# Editing an antibody Fv against an Smr domain-containing protein

The target was an Smr domain-containing protein from Alphaproteobacteria.

Target sequence: MVLHPQQIGLLPCSPPSLLEPDLSHGEAPGLDRRTQTKMRRGQVDIEARIDLHGMTQAQAHRELGGFLFDQQAMGRRSVLVITGKGAGGEGVLREAVPRWLNEGDNRRMVRAFSHAAPKDGGEGALYVLLKRLK

Starting Fv, numbered sequentially along each chain: VH: EVQLVQSGAEVKKPGESLKISCKGSGYDFTGYNIHWVRQAPGQRLEWMGSIDAWNGRPAYNQKFKDRFVFSLDTSVSTAYLQISSLKAEDTAVYYCARAHTTYADYWGQGTTVTVSS VL: DIQMTQSPSSVSASVGDRVTITCSASQGIIFRLNWYQQKPGKAPKLLIYHADFLQSGVPSRFSGSGSGTDFTLTISSLQPEDFATYYCQYARANPSTFGGGTKLEIK

Predicted structure:
Amino acid sequence: MVLHPQQIGLLPCSPPSLLEPDLSHGEAPGLDRRTQTKMRRGQVDIEARIDLHGMTQAQAHRELGGFLFDQQAMGRRSVLVITGKGAGGEGVLREAVPRWLNEGDNRRMVRAFSHAAPKDGGEGALYVLLKRLK
Amino acid sequence: EVQLVQSGAEVKKPGESLKISCKGSGYDFTGYNIHWVRQAPGQRLEWMGSIDAWNGRPAYNQKFKDRFVFSLDTSVSTAYLQISSLKAEDTAVYYCARAHTTYADYWGQGTTVTVSS
Amino acid sequence: DIQMTQSPSSVSASVGDRVTITCSASQGIIFRLNWYQQKPGKAPKLLIYHADFLQSGVPSRFSGSGSGTDFTLTISSLQPEDFATYYCQYARANPSTFGGGTKLEIK
């Protein structure tokens, strides 16, 4: 028996998304070319940011989901997610966040993501574009 | 150590204005939101809204969007709550609190506001 | 609008007792529930965030549980300093909503 994510609340377990393919940095189905170019060039109007560095994976995962939900509900489109690079170059959150953005609940809110430009944190951060609420 | 220090108590008449300050120290002020919460005598906590200290963008509870203004001076790590056209029902303790997103881990000591004729 | 209902509104208990306070949301809020303690004349203090994460520096006798609509704060063995009012909060950016509070009094 597969536990439903809402029933346990601690470990988001999203069903496979057969209708929403996984995103990768700078690559999203149906994203217009002008938006892709702006994201790649760091021409992003960052409307909110969250800094996850220093959190455990469990904390950061929950923080990210709540952040995306809140910003989308407020009509915000472009946000910055800071993962940090870690002392000594470790990148646990840097590696995990793209995977979490593709999980079912999060994936439904996210239009695209890409590496941040150096001025906005580079490899230690991501631009995330949120879907508009209808 | 993280601290939020608020300005002192205010006694005002209806129709006047006031501005409460909330100075943060011991942390990166621009890395957190500042939330404003009020508590009328004997009543529950009431969330008024927040302001993102990084970009200055406020979010107001719809109940408080007309007479209440959040602002910042990040050069002195201070958030402000301005209340105009004070009413007797604005009598309350007003708290600022630091929040990473939506949970407030450090709170100011509170500013007591009394509005009476 | 999501309503947060706390119960009981007050509870009397003795040092050493196990106390359970509940908070119910009018619709599902997943794990987006915080718990705060407030003593008379003092600012609230965060105890539990995101339903069951214990805030740093909070004694382990405090625990949170629940998801969806029904949430519980448990104090496993009351200490004298735990007599206070407890608030739950729906943890969203706008609007955030506090429950009505539960006053924990000395029996």
């Amino acid at each position: 028996m597969v536990l439903h994510p809402q029933q346990i609340g601690l470990l988001p377990c999203s069903p496979p998304s057969l209708l929403e393919p996984d995103l990768s940095h700078g690559e999203a189905p149906g994203l217009d070319r002008r938006t892709q170019t702006k994201m790649r060039r760091g021409q992003v109007d960052i409307e909110a940011r969250i800094d996850l560095h220093g959190m455990t994976q469990a904390q950061a995962h929950r923080e990210l989901g709540g952040f995306l939900f809140d910003q989308q509900a407020m009509g915000r489109r472009s946000v910055l997610v800071i993962t940090g690079k870690g002392a000594g170059g470790e990148g646990v959150l840097r590696e995990a966040v793209p995977r979490w953005l593709n999980e079912g609940d999060n994936r439904r809110m996210v239009r695209a993501f890409s590496h941040a430009a150096p001025k906005d944190g580079g490899e230690g951060a991501l631009y995330v574009l949120l879907k508009r609420l209808k | 150590e993280v601290q939020l220090v608020q300005s002192g108590a205010e006694v005002k008449k209806p129709g006047e204005s006031l501005k409460i300050s909330c100075k943060g120290s011991g942390y990166d002020f621009t890395g957190y939101n500042i939330h404003w919460v009020r508590q009328a005598p004997g009543q529950r906590l009431e969330w008024m809204g927040s302001i993102d200290a990084w970009n200055g963008r406020p979010a107001y509870n719809q109940k408080f969007k007309d007479r209440f203004v959040f602002s910042l001076d990040t050069s002195v790590s201070t958030a402000y709550l301005q209340i105009s056209s004070l009413k007797a029902e604005d009598t309350a303790v007003y708290y600022c609190a630091r929040a990473h997103t939506t949970y407030a881990d450090y709170w100011g000591q509170g500013t007591t506001v009394t509005v009476s004729s | 609008d999501i309503q947060m209902t706390q119960s009981p509104s007050s509870v009397s208990a003795s040092v050493g007792d196990r106390v359970t306070i509940t908070c119910s949301a009018s619709q599902g809020i997943i794990f987006r529930l915080n718990w705060y303690q407030q003593k008379p004349g003092k600012a609230p203090k965060l105890l539990i965030y995101h339903a069951d994460f214990l805030q740093s520096g909070v004694p382990s006798r405090f625990s949170g549980s629940g998801s969806g609509t029904d949430f519980t704060l448990t104090i496993s063995s009351l200490q004298p300093e735990d007599f206070a009012t407890y608030y739950c909060q729906y943890a969203r950016a706008n609007p955030s909503t506090f429950g009505g509070g539960t006053k924990l009094e000395i029996k």

All structures and binding effects described here, however plausible, were computed rather than measured.

## Step 1: light-chain p.Asp52Ala

Alanine replaced light-chain Asp52 in CDR-L2, which had formed a salt bridge with target Arg62. In this variant, the predicted hold on the target was far weaker than in the starting design. No reliable pose emerged, probably because a methyl group cannot replace a carboxylate as a partner for arginine. The starting design remained the baseline.

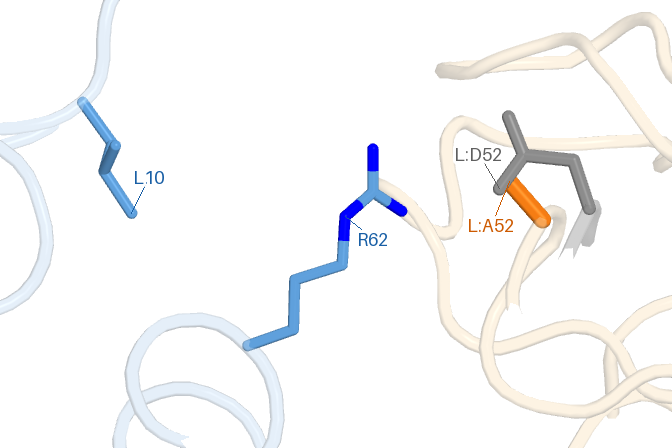
Light-chain p.Asp52Ala, with the old side chain in gray, the new one in orange, and target Leu10 and Arg62 in blue. Here and below, any dashes link polar atoms that lie close in one sampled model; only those that persist from model to model count as bonds in the text.

## Step 2: heavy-chain p.Trp54Asp

Heavy-chain Trp54 in CDR-H2, which lay against target Ile46 and Arg49, became aspartate. Carrying this edit, the binder was predicted to bind far worse than the baseline, which stood. The complex could not be modelled with confidence. Although aspartate could in principle pair with arginine, this patch seemed to need a broad ring against the isoleucine and the arginine's long side chain.

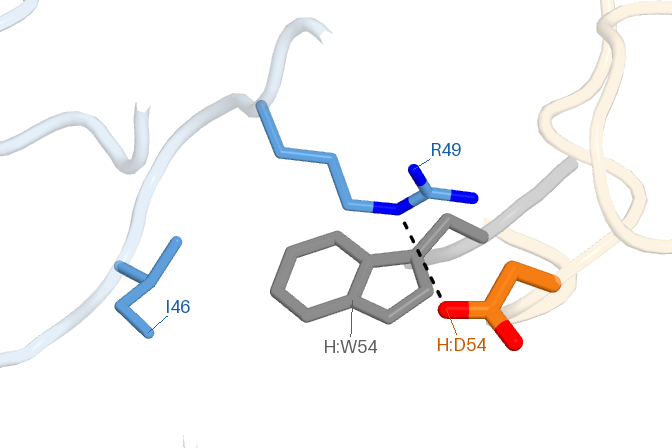
Heavy-chain p.Trp54Asp with target Ile46 and Arg49.

## Step 3: light-chain p.Ile30Asp

Light-chain Ile30 in CDR-L1 had no persistent target contact and was changed to aspartate. Given this edit, the model expected improved binding, and the variant became the baseline. Asp30 made no lasting contact either, while heavy-chain His100 gained packing against target Asp51. Contacts at the edited site did not explain the improvement.

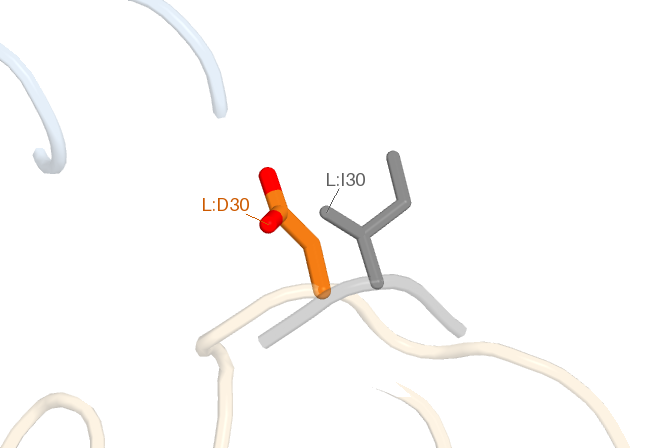
Light-chain p.Ile30Asp, with no target residue near enough to draw.

## Step 4: heavy-chain p.His100Phe

Phenylalanine replaced heavy-chain His100 in CDR-H3, which had rested on target Ile50 and Asp51 and hydrogen-bonded to the Asp51 backbone. Predicted affinity turned out higher, and the edit was carried forward.

Phe100 gave up the hydrogen bond but touched target Met55 and Glu63 as well as Ile50 and Asp51. Elsewhere, heavy-chain Trp54 gained contact with target Ala48, and light-chain His50 formed a hydrogen bond to target Glu63. Broader packing by a nonpolar ring apparently outweighed the lost bond.

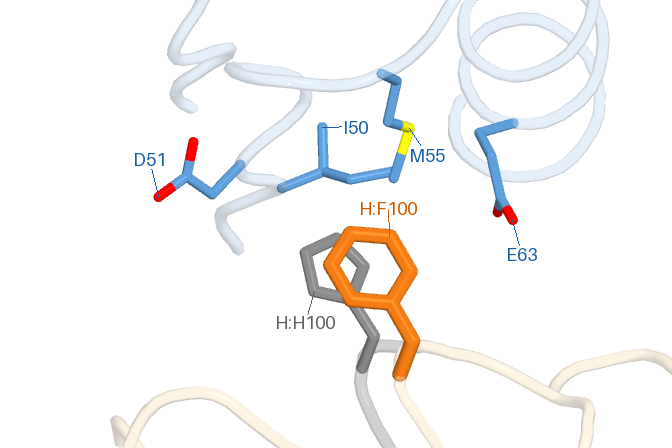
Heavy-chain p.His100Phe with target Ile50, Asp51, Met55 and Glu63.

## Step 5: light-chain p.Arg32Asp

Light-chain Arg32 in CDR-L1, which leaned on target Phe69 in the baseline, became aspartate. In this variant, the modelled hold was much weaker, and the edit was dropped. No dependable pose was found. A short acid probably could not reach Phe69, and it may have been repelled by target Asp70, which had paired with Arg32 in the starting design.

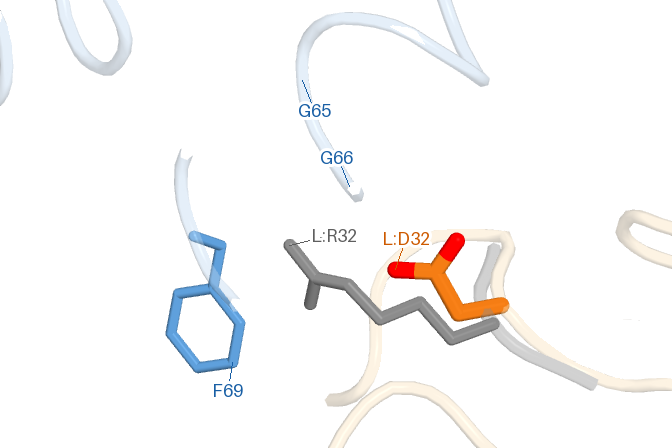
Light-chain p.Arg32Asp laid onto the baseline pose, with target Gly65, Gly66 and Phe69.

## Step 6: light-chain p.Arg32Trp

The same light-chain Arg32, still against target Phe69, was changed to tryptophan. With this edit, the binder was computed to bind far worse than the baseline, which was retained. Its placement on the target was uncertain. An aromatic neighbour for Phe69 was evidently not enough, and both replacements suggested a need for arginine's flexible reach, its positive charge, or both.

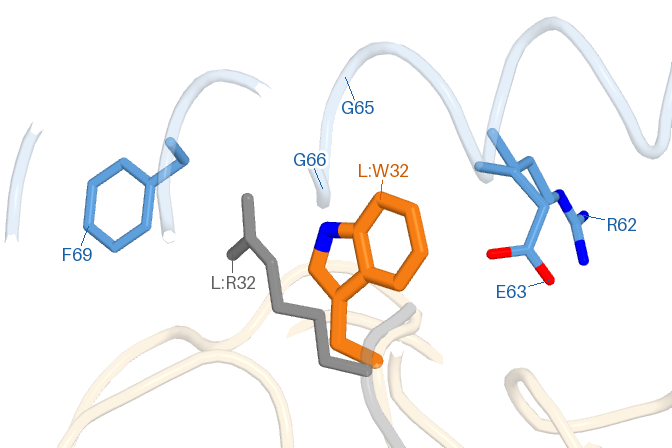
Light-chain p.Arg32Trp with target Arg62, Glu63, Gly65, Gly66 and Phe69.

## Step 7: light-chain p.Asp52Phe

Phenylalanine replaced light-chain Asp52, the salt-bridge partner of target Arg62. Given this edit, the model expected sharply diminished binding, so aspartate stayed. There was no trustworthy pose to inspect. Aromatic rings can stack on arginine, but here a ring seemed unable to make up for the missing charge.

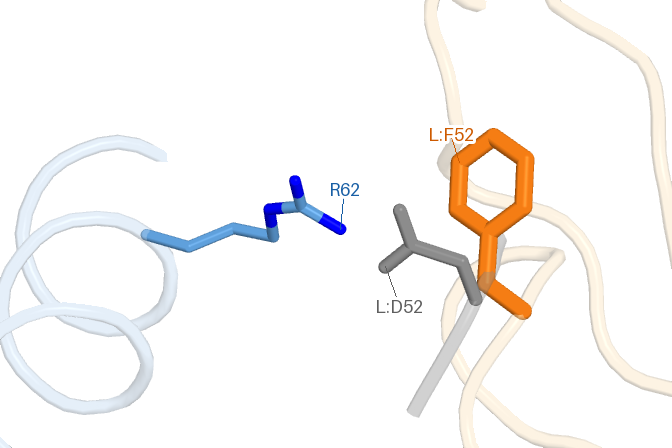
Light-chain p.Asp52Phe with target Arg62.

## Step 8: light-chain p.Phe53Trp

Light-chain Phe53 in CDR-L2, which covered the target's helical residues Ala58, Gln59 and Arg62, became tryptophan. Computed affinity turned out lower, and the edit was set aside.

Trp53 touched the same residues, but hydrogen bonds were lost from heavy-chain Thr101 to target Glu63 and from light-chain framework Tyr49 to target Gln59. The larger ring may have nudged neighbouring polar groups out of alignment.

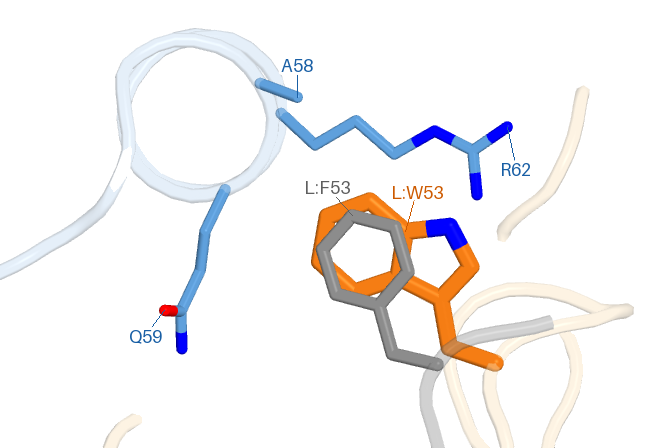
Light-chain p.Phe53Trp with target Ala58, Gln59 and Arg62.

## Step 9: heavy-chain p.Phe100Tyr

Heavy-chain Phe100, nestled among target Ile50, Asp51, Met55 and Glu63, became tyrosine. In this variant, the predicted hold was weaker, so phenylalanine was kept.

Tyr100 hydrogen-bonded to the Asp51 backbone and still touched Asp51 and Met55, but no longer packed against Ile50 or Glu63. Accommodating the hydroxyl probably shifted the ring. As with histidine, the backbone bond seemed to be worth less than wider packing.

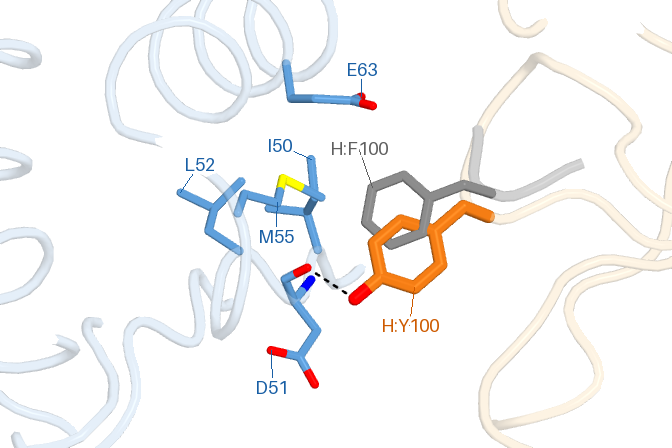
Heavy-chain p.Phe100Tyr with target Ile50, Asp51, Leu52, Met55 and Glu63.

## Step 10: heavy-chain p.Thr101Ser

Serine replaced heavy-chain Thr101 in CDR-H3, which had touched target Ile50 and hydrogen-bonded to target Glu63. Carrying this edit, the binder was predicted to bind worse than the baseline, and threonine stayed. Ser101 kept neither contact and only grazed target Asp70. Threonine's methyl group may have both supplied packing and oriented the hydroxyl.

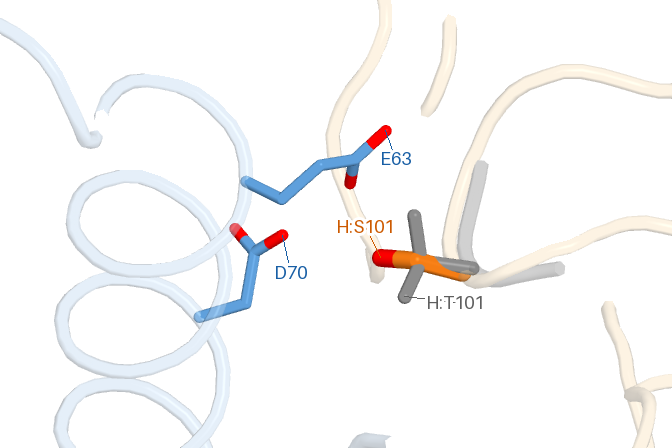
Heavy-chain p.Thr101Ser, with the old binder laid onto the new pose beside target Glu63 and Asp70.

## Step 11: light-chain p.Pro95Ser

Light-chain Pro95 in CDR-L3, which had no consistent target contact, became serine. Given this edit, the model expected improved binding, and the variant became the baseline.

Ser95 also lacked a stable contact, but neighbouring light-chain Asn94 took over from Ala93 in packing against target Met74. Heavy-chain Arg57 lost its packing and salt bridge with target Glu47. Removing proline's backbone constraint may have let the loop settle better, though these mixed changes did not clearly explain the gain.

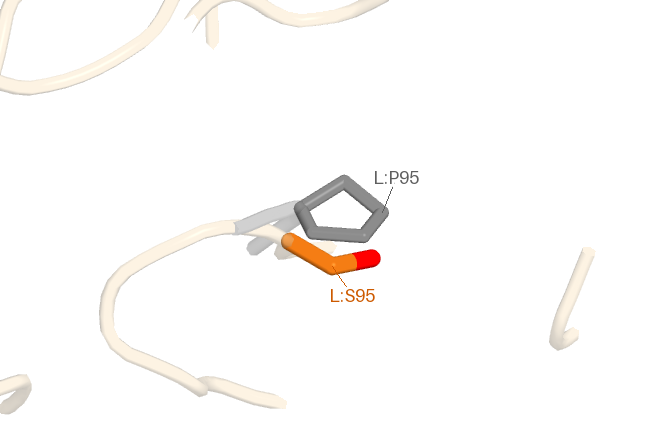
Light-chain p.Pro95Ser, with no target residue within drawing distance.

## Step 12: light-chain p.Asp52Tyr

Light-chain Asp52, still paired with target Arg62, was changed to tyrosine. Predicted affinity turned out far lower, leaving the baseline unchanged. The model settled on no convincing pose. Together with alanine and phenylalanine, this result pointed to negative charge as the likely requirement, which a neutral hydroxyl could not meet.

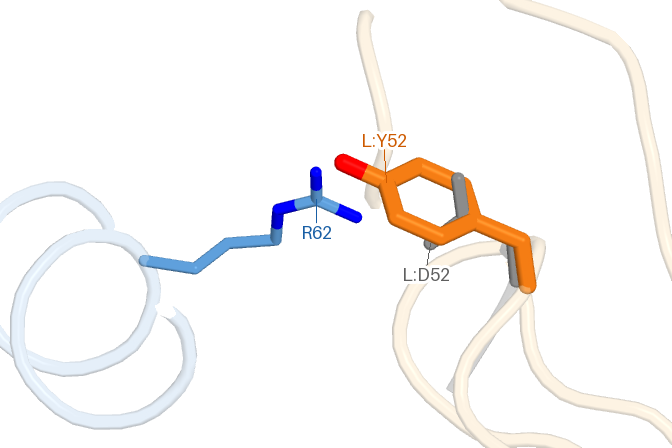
Light-chain p.Asp52Tyr laid onto the baseline pose, with target Arg62.

## Step 13: heavy-chain p.Tyr103Arg

Arginine replaced heavy-chain Tyr103 in CDR-H3, which had packed against target Glu63 and hydrogen-bonded to it. In this variant, the modelled hold was stronger, and the edit joined the baseline.

Arg103 formed a salt bridge with Glu63, and heavy-chain Arg57 regained its salt bridge with target Glu47. A positively charged hydrogen-bond donor probably suited the Glu63 carboxylate better than a neutral one.

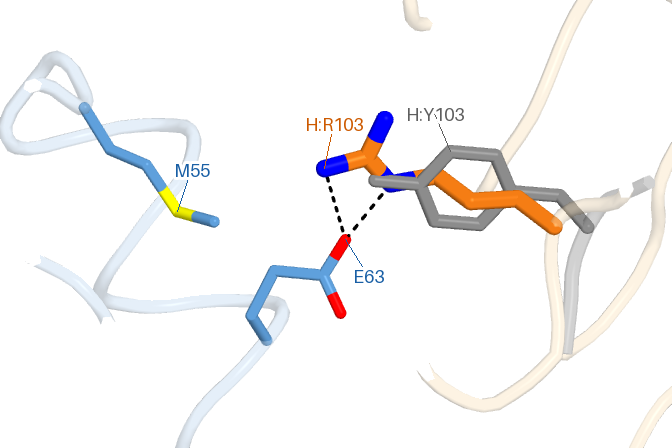
Heavy-chain p.Tyr103Arg with target Met55 and Glu63.

## Step 14: light-chain p.Arg92Tyr

Light-chain Arg92 in CDR-L3, which lay against target Phe69 and Asp70 and formed a salt bridge with the latter, became tyrosine. With this edit, the binder was predicted to bind far worse than the baseline, so arginine was retained.

Tyr92 touched both residues and also target Ala73, while light-chain Ala93 regained contact with target Met74. The salt bridge was gone, however, and the added packing apparently could not compensate.

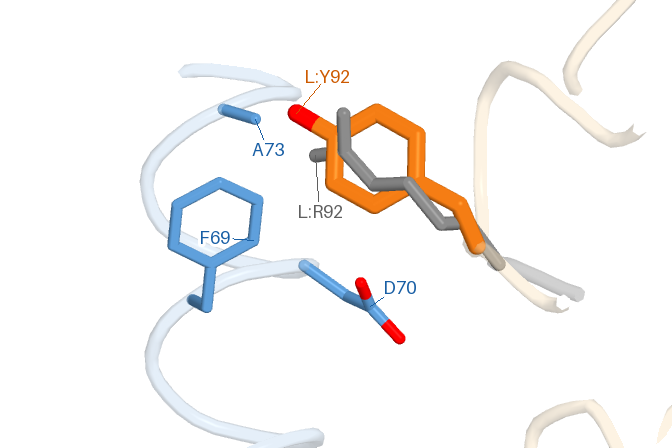
Light-chain p.Arg92Tyr with target Phe69, Asp70 and Ala73.

## Step 15: heavy-chain p.Arg103Leu

Leucine replaced heavy-chain Arg103, the salt-bridge partner of target Glu63. Given this edit, the model expected greatly diminished binding, and the baseline stood. Leu103 only brushed Glu63. The order at this position seemed to follow what each side chain offered the carboxylate: charge from arginine, a hydrogen bond from tyrosine, and neither from leucine.

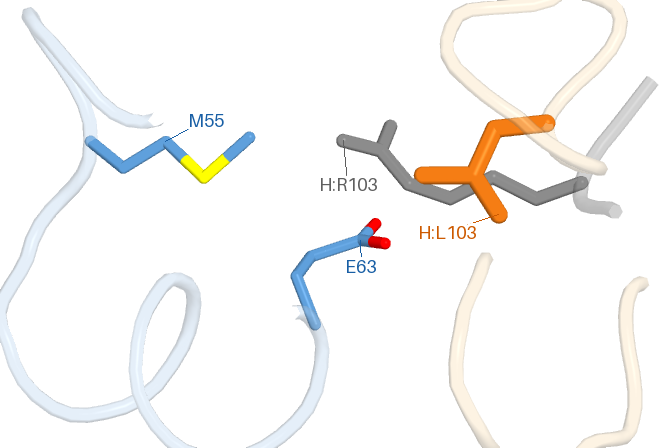
Heavy-chain p.Arg103Leu with target Met55 and Glu63.

## Final design: heavy-chain p.His100Phe/p.Tyr103Arg and light-chain p.Ile30Asp/p.Pro95Ser

The best design was the baseline set in step 13. It was predicted to bind far better than the starting Fv, and its interface was modelled with confidence.

Final Fv: VH: EVQLVQSGAEVKKPGESLKISCKGSGYDFTGYNIHWVRQAPGQRLEWMGSIDAWNGRPAYNQKFKDRFVFSLDTSVSTAYLQISSLKAEDTAVYYCARAFTTRADYWGQGTTVTVSS VL: DIQMTQSPSSVSASVGDRVTITCSASQGIDFRLNWYQQKPGKAPKLLIYHADFLQSGVPSRFSGSGSGTDFTLTISSLQPEDFATYYCQYARANSSTFGGGTKLEIK

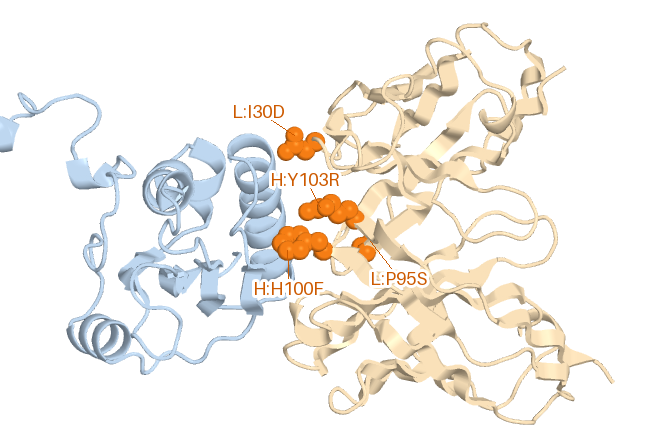
The final complex, with the target in pale blue, the binder in pale orange, and side chains that differ from the start as orange spheres.

## What the predictions favored

The predictions favored opposite charges along the target's helix: light-chain Asp52 for target Arg62, heavy-chain Arg103 for target Glu63, and light-chain Arg92 for target Asp70. Every neutral alternative examined at these positions fared worse.

For packing, they favored well-fitted rings: heavy-chain Trp54 on target Ile46, Ala48 and Arg49, heavy-chain Phe100 by target Ile50 and Met55, and light-chain Phe53 on target Ala58, Gln59 and Arg62. Light-chain Arg32 was preferred beside target Phe69. Light-chain Asp30 and Ser95 helped without steady contacts of their own, for reasons that remained unclear.

The changes to avoid, by these predictions, were trading a salt bridge for bulk, putting aspartate at heavy-chain 54, and putting aspartate or tryptophan at light-chain 32. Even conservative edits lowered predicted binding when they enlarged the ring at light-chain 53, added a hydroxyl at heavy-chain 100, or removed threonine's methyl group at heavy-chain 101.